Ranking nanobody variants against a Dictyoglomus stress response protein

The target was an Asp23/Gls24 family envelope stress response protein from Dictyoglomus, or possibly one domain of it.

Target sequence: MKEELSYGSVNISKEVIAIIAGIAAQEIEGVAQVGESIASFVKLVSGIPIGRGLKVELIDKDVYIKIPVYVKQNVFFPDVARDIQTHVKEVVESMTGLNVREVNVIIKGVILGKKREEEKVK

Its site combined a hydrophobic helix and its flanking loops, a second helix bearing charged residues, and a short stretch of strand. The binder was a nanobody of 121 residues.

Starting sequence: EVQLVESGGGLVQPGGSLTLSCAASGFTFSYGFMAWYRQAPGKKRELVAGILNSGRTGYADSVKGRFTISRDNAKNSVYLQMNSLRAEDTAVYYCAAIIFSSASGSWEEYWGQGTLVTVSS

Co-folded model of the target and the binder:
């Protein structure tokens, strides 16, 4: 999205929005993982939760976000989903000035503990 | 069209060294996250090493201290230097790229065809 200001323009890429959304989703208590992990070393080294399935569409100033997540045990799934929706919308709108129209949360499953590093660094 | 072409595989004795190369095209290489994976017969594909667009690296425990990943953005290439090779390093090695696509609005992964490394007496 491009926005005109009195002293220049600001361009906000879908990638930046995706990064903000992924970080915001990961911050929610009860979220174990955002998306399908395809580069676990990226998350470990940079803190950016890169995963298959997280998607951003941007039409003018309107943002549509799809966020697949894995949740922790013993959480109430609808509450986690609503917390993700609320927090992602708030952070993205606050940082970008865009209008977040949809945050579609998809609960893919449950992850028990952390020691599931079958294909990842440590 | 994204293409990743691995080269440098072959037969090497235990304790030997080998350098794998991956030539990339079809995307802005300096923005890509690059990695090497491997798959031994009958086993799952596993991460070997990765390198961010910033140059930061990560390694599987099984290869730390023996393998070094590097990138040359001017040549659109990523390398895996493999030293002190062992029989258990025998696998098909795959180059992978992880790129954010503005068209799809998502991170996408791309894979090469693989190059065979055989470590045998």
């Amino acid at each position: 999205m491009k926005e005109e200001l009195s002293y220049g323009s600001v361009n906000i890429s879908k990638e930046v929005i995706a990064i903000i959304a992924g970080i915001a989703a990961q911050e929610i208590e009860g979220v174990a993982q955002v998306g399908e992990s395809i580069a676990s070393f990226v998350k470990l080294v940079s803190g950016i939760p890169i995963g298959r399935g997280l998607k951003v569409e941007l039409i003018d100033k309107d943002v549509y976000i799809k966020i697949p997540v894995y949740v922790k045990q013993n959480v109430f799934f609808p509450d986690v989903a609503r917390d993700i929706q609320t927090h992602v919308k708030e952070v993205v709108e606050s940082m970008t000035g865009l209008n977040v129209r949809e945050v579609n949360v998809i609960i893919k499953g449950v992850i028990l503990g952390k020691k599931r590093e079958e294909e990842k660094v440590k | 069209e994204v293409q990743l072409v691995e080269s440098g595989g072959g037969l090497v004795q235990p304790g030997g060294s080998l350098t794998l190369s991956c030539a990339a095209s079809g995307f802005t290489f300096s923005y890509g996250f690059m990695a090497w994976y491997r798959q031994a017969p009958g086993k799952k594909r596993e991460l070997v090493a990765g390198i961010l667009n910033s140059g930061r690296t990560g390694y599987a425990d099984s290869v730390k201290g023996r393998f070094t990943i590097s990138r040359d953005n001017a040549k659109n290439s990523v390398y895996l230097q493999m030293n002190s090779l062992r029989a258990e390093d025998t696998a098909v090695y795959y180059c992978a790229a992880i790129i954010f696509s503005s068209a799809s609005g998502s991170w996408e992964e791309y894979w090469g065809q693989g190059t065979l490394v055989t470590v045998s007496s």

Nothing was measured experimentally; all structures and binding effects were computational predictions. Numbering ran sequentially along each chain, not by an antibody scheme.

Initially, the binder's CDR2 loop lay against the target's hydrophobic helix at Phe41, Val42 and Val45, with CDR1 alongside. CDR3 reached the loops, the helix around target Lys14 and the strand at target Val56. Each trial mutated the best binder so far, called the template.

In trial 1, predicted binding with serine 106 to arginine and tryptophan 107 to leucine was severely impaired. These CDR3 residues had rested against target Lys55 and against target Ile19 and Ile50, respectively. The variant could not be placed reliably, but leucine may have underfilled the hydrophobic patch, and arginine may have repelled the lysine.

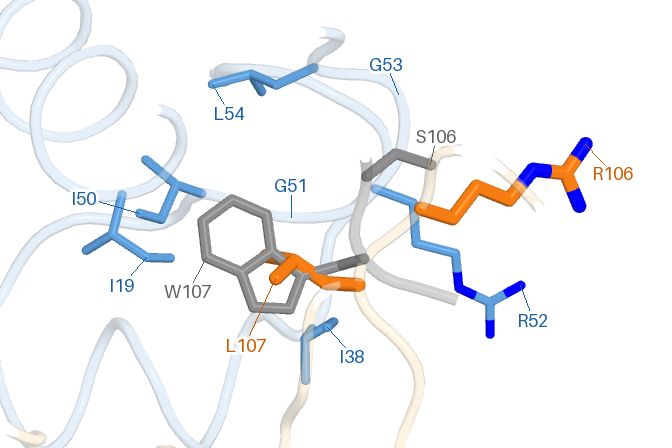
Serine 106 to arginine and tryptophan 107 to leucine, with old side chains gray, new ones orange and target residues, including Ile19 and Ile50, blue. The close-ups each come from a single predicted structure, whose polar contacts are dashed; the discussion ignores those that don't recur across predictions.

Trial 2 changed leucine 52 to tyrosine, threonine 57 to arginine and glycine 105 to proline. The computed outcome was a steep decline, with no dependable pose. Binder Leu52 had nestled against target Phe41, Val42 and Val45, where tyrosine might not fit, while Thr57 only grazed that helix. Binder Gly105 had shared a backbone hydrogen bond with target Val56, a pairing that rigid proline could disrupt.

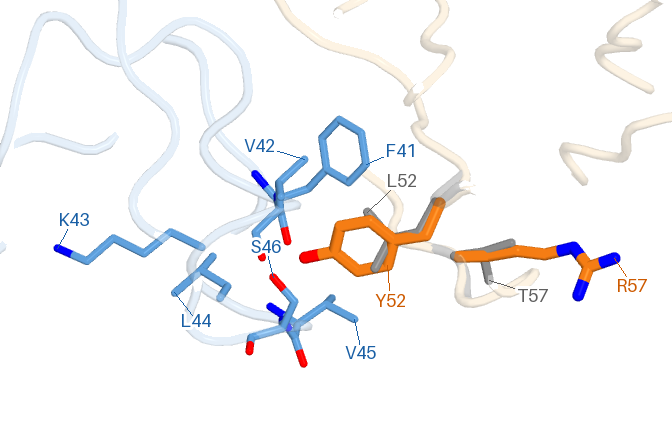
Leucine 52 to tyrosine and threonine 57 to arginine, overlaid on the earlier pose near target Phe41, Val42 and Val45.

In trial 3, isoleucine 51 to phenylalanine, serine 104 to tryptophan and serine 106 to isoleucine were predicted to compromise binding badly. Binder Ile51 had brushed target Phe41, and the serines had bordered target Lys55. No convincing complex emerged, so excess hydrophobic bulk was only a possible cause.

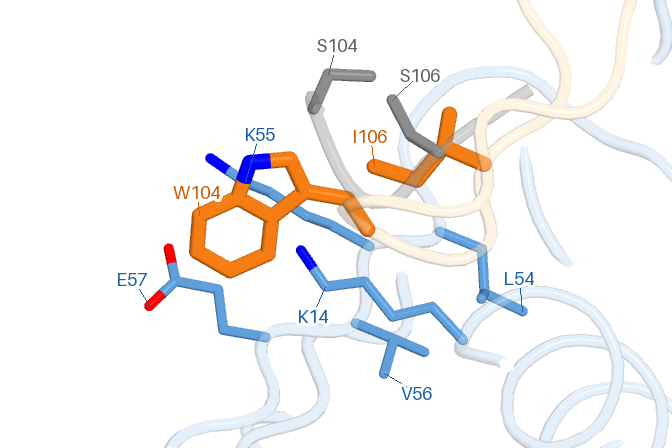
Serine 104 to tryptophan and serine 106 to isoleucine, overlaid on the earlier pose near target Lys55 and Val56.

In trial 4, the effect of glycine 58 to phenylalanine and serine 104 to glutamate was stronger predicted binding. In CDR2, Gly58 had made no lasting contact, whereas Phe58 settled against target Phe41, Leu44 and Val45. Binder Glu104 skimmed the strand as serine had, and Ser106 loosened from target Lys55. Covering hydrophobic surface with a ring seemed the likelier source of the gain, though neither mutation was tested alone. Both entered the template.

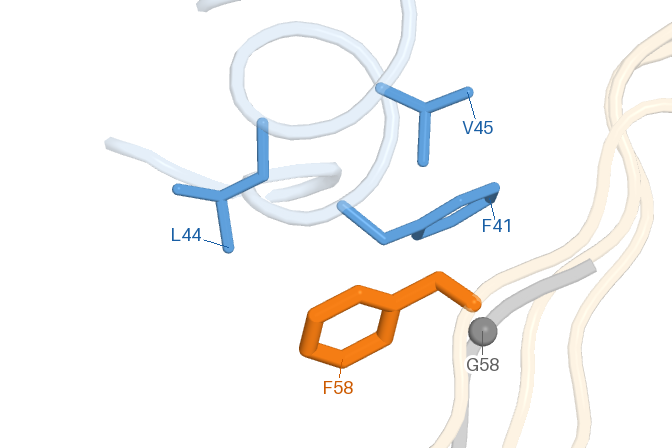
Glycine 58 to phenylalanine, with target Phe41, Leu44 and Val45.

The trial 5 binder, with leucine 52 to isoleucine and glycine 105 to glutamate, was a much weaker predicted hit than the template. Ile52 still met target Val42 and Val45 but lost Phe41. Glu105 traded the backbone bond to target Val56 for a salt bridge with Lys14, and binder Ser102 lost its hydrogen bond to that lysine. The new charge pair apparently could not repay these losses.

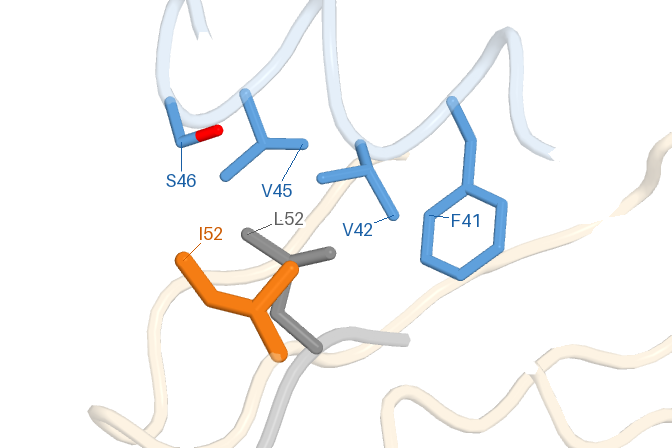
Leucine 52 to isoleucine, with target Phe41, Val42 and Val45.

In trial 6, placing isoleucine 51 to valine, phenylalanine 100 to histidine and serine 106 to valine in the template shifted modelled binding very unfavorably. The pose became uncertain. Binder positions 51 and 106 had been peripheral, but Phe100 in CDR3 had covered target Lys14, Glu15 and Ala18, whose aliphatic portions may have suited it better than polar histidine.

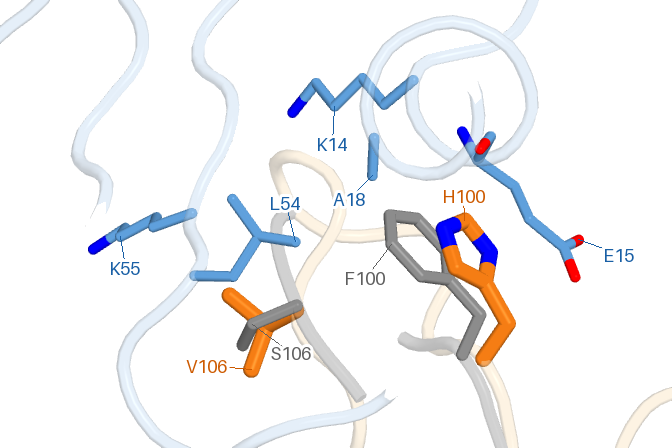
Phenylalanine 100 to histidine and serine 106 to valine, overlaid on the earlier pose near target Lys14, Ala18 and Lys55.

Predicted binding in trial 7, under arginine 56 to valine and tryptophan 107 to aspartate, was greatly impaired. Binder Arg56 had leaned on target Val45 and hydrogen bonded to its backbone, while Trp107 had spanned target Ala18, Ile19, Ile50 and Leu54. No trustworthy pose remained, plausibly because valine's side chain cannot donate that bond and aspartate is costly to bury.

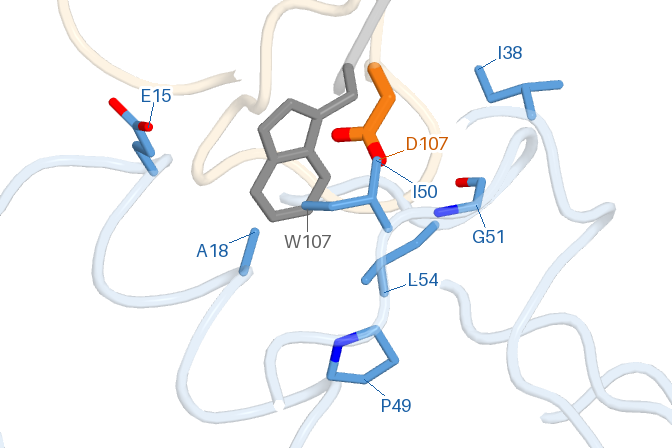
Tryptophan 107 to aspartate, overlaid on the earlier pose near target Ala18, Ile50 and Leu54.

Trial 8 changed isoleucine 51 to tryptophan and glutamate 104 to tryptophan. Computed binding declined sharply. Binder position 51 lost its faint touch on target Phe41, Trp104 merely skirted the strand, and Ser106 regained contact with target Lys55. These small differences did not explain so large a drop.

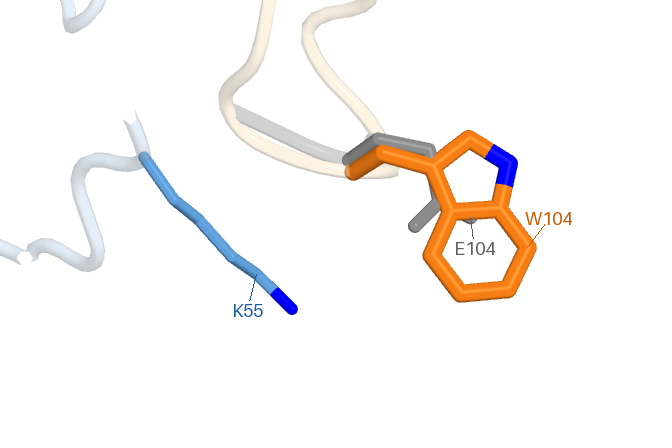
Glutamate 104 to tryptophan, with target Lys55.

In trial 9, serine 102 to tryptophan, serine 106 to phenylalanine and tryptophan 107 to leucine were predicted to weaken binding greatly. In the template, the Ser102 backbone had bonded to target Lys14, Ser106 had grazed the strand and Trp107 had covered the patch around target Ile19. Redistributing bulk may have distorted CDR3, though no reliable pose was available to check.

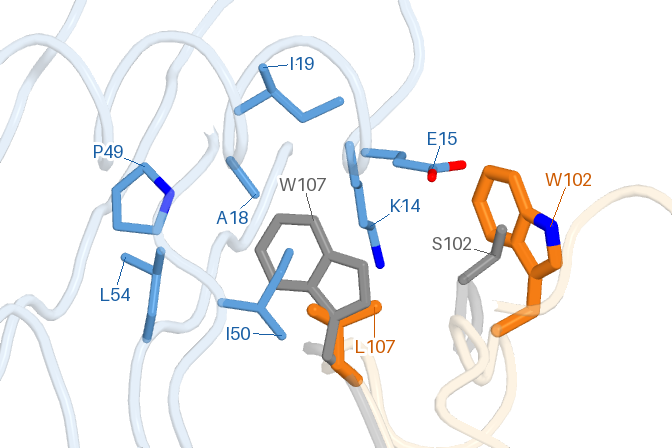
Serine 102 to tryptophan and tryptophan 107 to leucine, overlaid on the earlier pose near target Lys14, Ile19 and Ile50.

In trial 10, the effect of glycine 50 to asparagine, serine 102 to glutamine and glycine 105 to proline was far weaker modelled binding. Binder Gly50 had lightly touched target Phe41, while the other two had made backbone hydrogen bonds to target Lys14 and Val56. The complex was again unresolved, and proline was a recurring suspect.

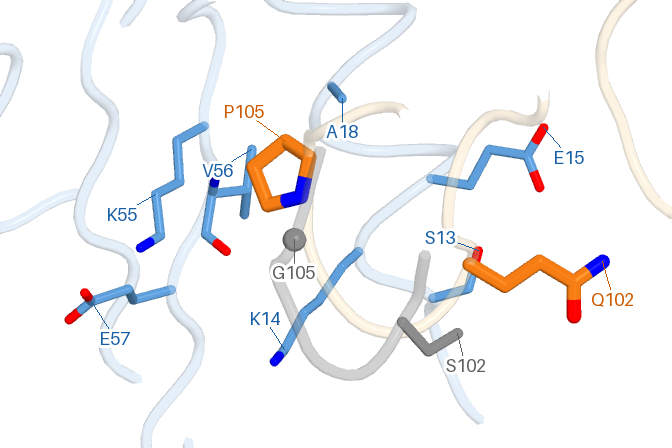
Serine 102 to glutamine and glycine 105 to proline, overlaid on the earlier pose near target Lys14 and Val56.

The trial 11 binder, with serine 106 to glutamine and glutamate 109 to leucine, was a far weaker predicted hit and had no settled pose. In CDR3, Ser106 had been marginal, but Glu109 had touched target Ile38 and formed a salt bridge with Arg52. Leucine offered no polar group there, which may have mattered.

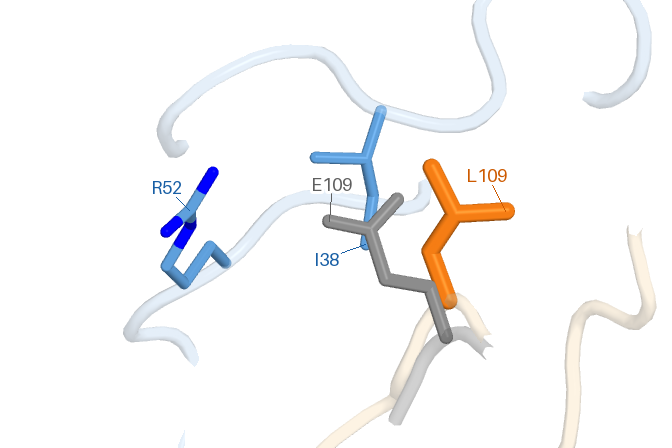
Glutamate 109 to leucine, overlaid on the earlier pose near target Ile38 and Arg52.

In trial 12, phenylalanine 58 to lysine and phenylalanine 100 to tyrosine moved modelled binding steeply downward. Lys58 kept target Phe41 and Val45 but lost Leu44, while Tyr100 retained its predecessor's partners. Elsewhere, binder Ser102 lost its bond to target Lys14, binder Glu104 gained one to target Lys55, and Glu108 replaced Glu109 opposite target Arg52. Either a charge on the hydrophobic helix or a hydroxyl that shifted CDR3 could have been responsible.

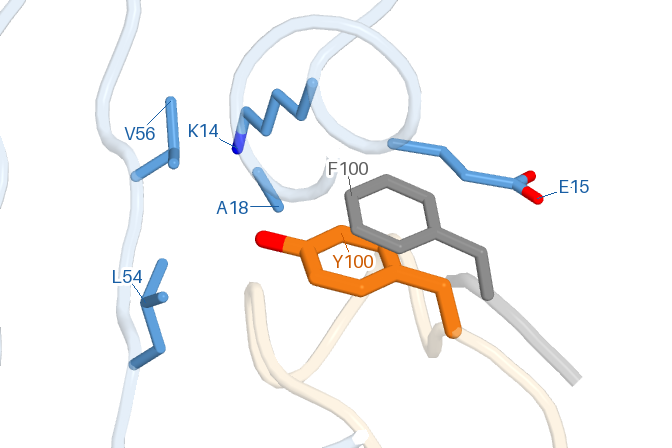
Phenylalanine 100 to tyrosine, with target Lys14, Glu15 and Ala18.

Under the trial 13 mutations, phenylalanine 33 to histidine, phenylalanine 100 to tryptophan and tryptophan 107 to leucine, predicted binding was heavily impaired. Phe33 in CDR1 had contacted target Val42 and Ile50, and both CDR3 rings had met the helix around target Ala18. With three aromatic contacts altered and no credible pose, blame could not be assigned.

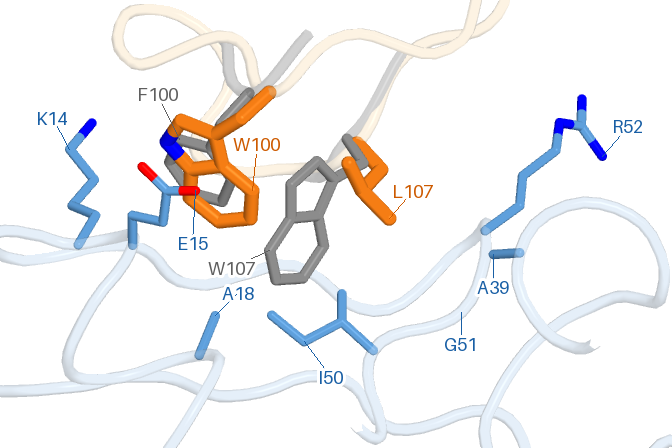
Phenylalanine 100 to tryptophan and tryptophan 107 to leucine, with target Lys14, Ala18 and Ile50.

Trial 14 changed phenylalanine 33 to tyrosine, isoleucine 51 to threonine and glutamate 109 to glutamine. The computed outcome was an improvement. Tyr33 kept target Val42 and Ile50, and Thr51 still only brushed target Phe41. Gln109 gave up the salt bridge and hydrogen bonded to the backbone of target Ile38, suggesting that a neutral polar group sufficed there. All three were carried forward, their separate effects unknown.

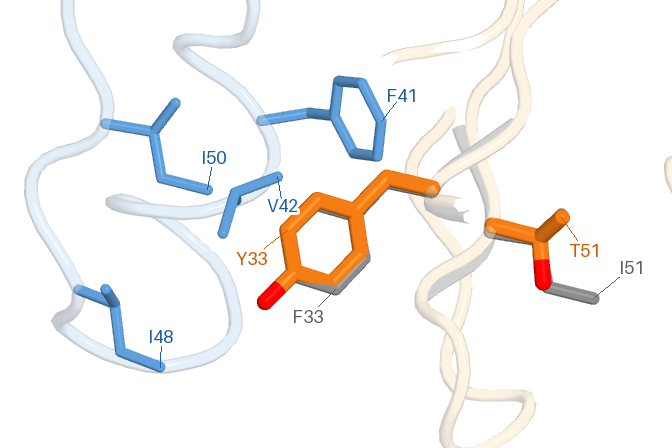
Phenylalanine 33 to tyrosine and isoleucine 51 to threonine, with target Phe41, Val42 and Ile50.

In trial 15, phenylalanine 58 to glycine and serine 106 to arginine were predicted to compromise binding. Removing the ring cost its contacts with target Phe41 and Leu44, although binder Ile98 now reached the former. Arg106 also brought a positive charge close to target Lys55. Both the lost packing and the repulsion could have contributed.

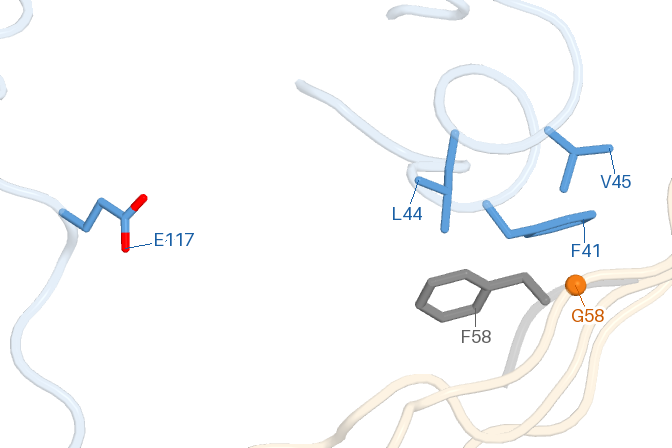
Phenylalanine 58 to glycine, with target Phe41, Leu44 and Val45.

In trial 16, the effect of tyrosine 33 to phenylalanine and serine 102 to tryptophan was much weaker predicted binding, without a clear pose. Phenylalanine had already fitted against target Val42 and Ile50 in earlier templates. Suspicion therefore fell on tryptophan, which may have crowded the backbone bond to target Lys14.

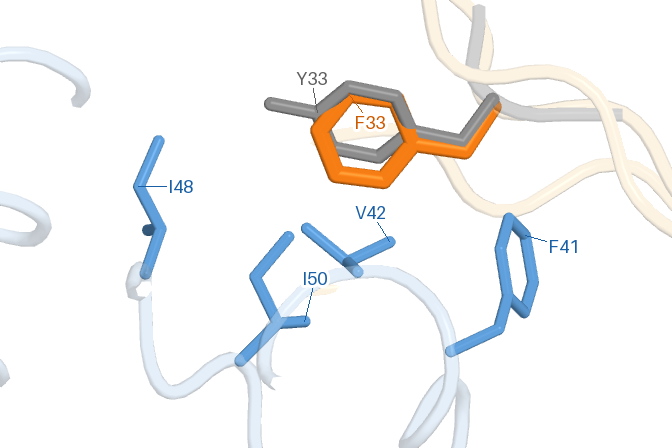
Tyrosine 33 to phenylalanine, overlaid on the earlier pose near target Val42 and Ile50.

The trial 17 binder, with tyrosine 33 to histidine and threonine 51 to isoleucine, was a stronger predicted hit and became the template. His33 kept target Val42 but released Ile50, binder Ile51 remained peripheral, and binder Ile98 gained contact with target Phe41. The smaller ring may have allowed closer packing nearby, but the restored isoleucine could also have helped.

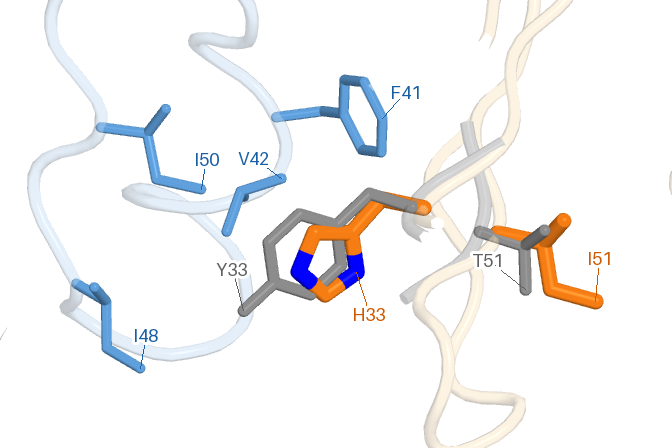
Tyrosine 33 to histidine and threonine 51 to isoleucine, with target Phe41, Val42 and Ile50.

That variant was the best overall, ranking far above the start with a confidently predicted interface. It carried phenylalanine 33 to histidine, glycine 58 to phenylalanine, serine 104 to glutamate and glutamate 109 to glutamine.

Final sequence: EVQLVESGGGLVQPGGSLTLSCAASGFTFSYGHMAWYRQAPGKKRELVAGILNSGRTFYADSVKGRFTISRDNAKNSVYLQMNSLRAEDTAVYYCAAIIFSSAEGSWEQYWGQGTLVTVSS

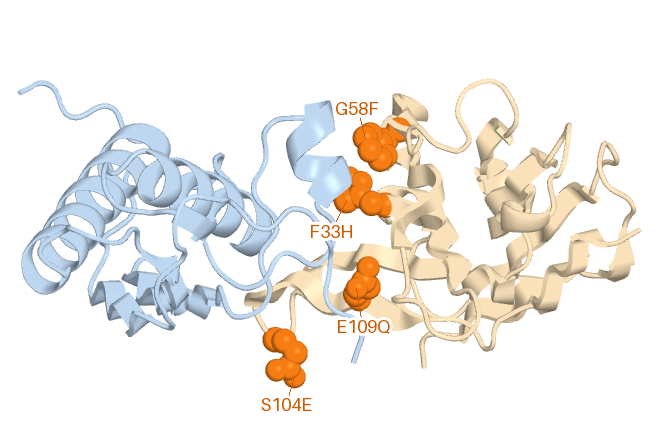
The final complex, with the target pale blue, the binder pale orange and side chains that differ from the start as orange spheres.

The predictions favored a binder that covered target Phe41, Val42, Leu44 and Val45 with hydrophobic side chains, notably leucine at 52 and phenylalanine at 58. Binder His33, Ala35, Leu47 and Ile98 completed that surface, and Arg56 added a hydrogen bond to the helix backbone. In CDR3, they favored phenylalanine at 100 and tryptophan at 107 against the other helix, small residues at 102 and 105 making backbone bonds to target Lys14 and Val56, and a polar side chain at 109 beside target Ile38.

Because mutations always came in groups, the things to avoid remained inferences. The predictions disfavored variants that shrank binder Trp107, replaced Leu52, Phe100 or Gly105, removed the ring at 58, put aromatic bulk at 51, or enlarged positions 102 and 106, including with a positive charge beside target Lys55.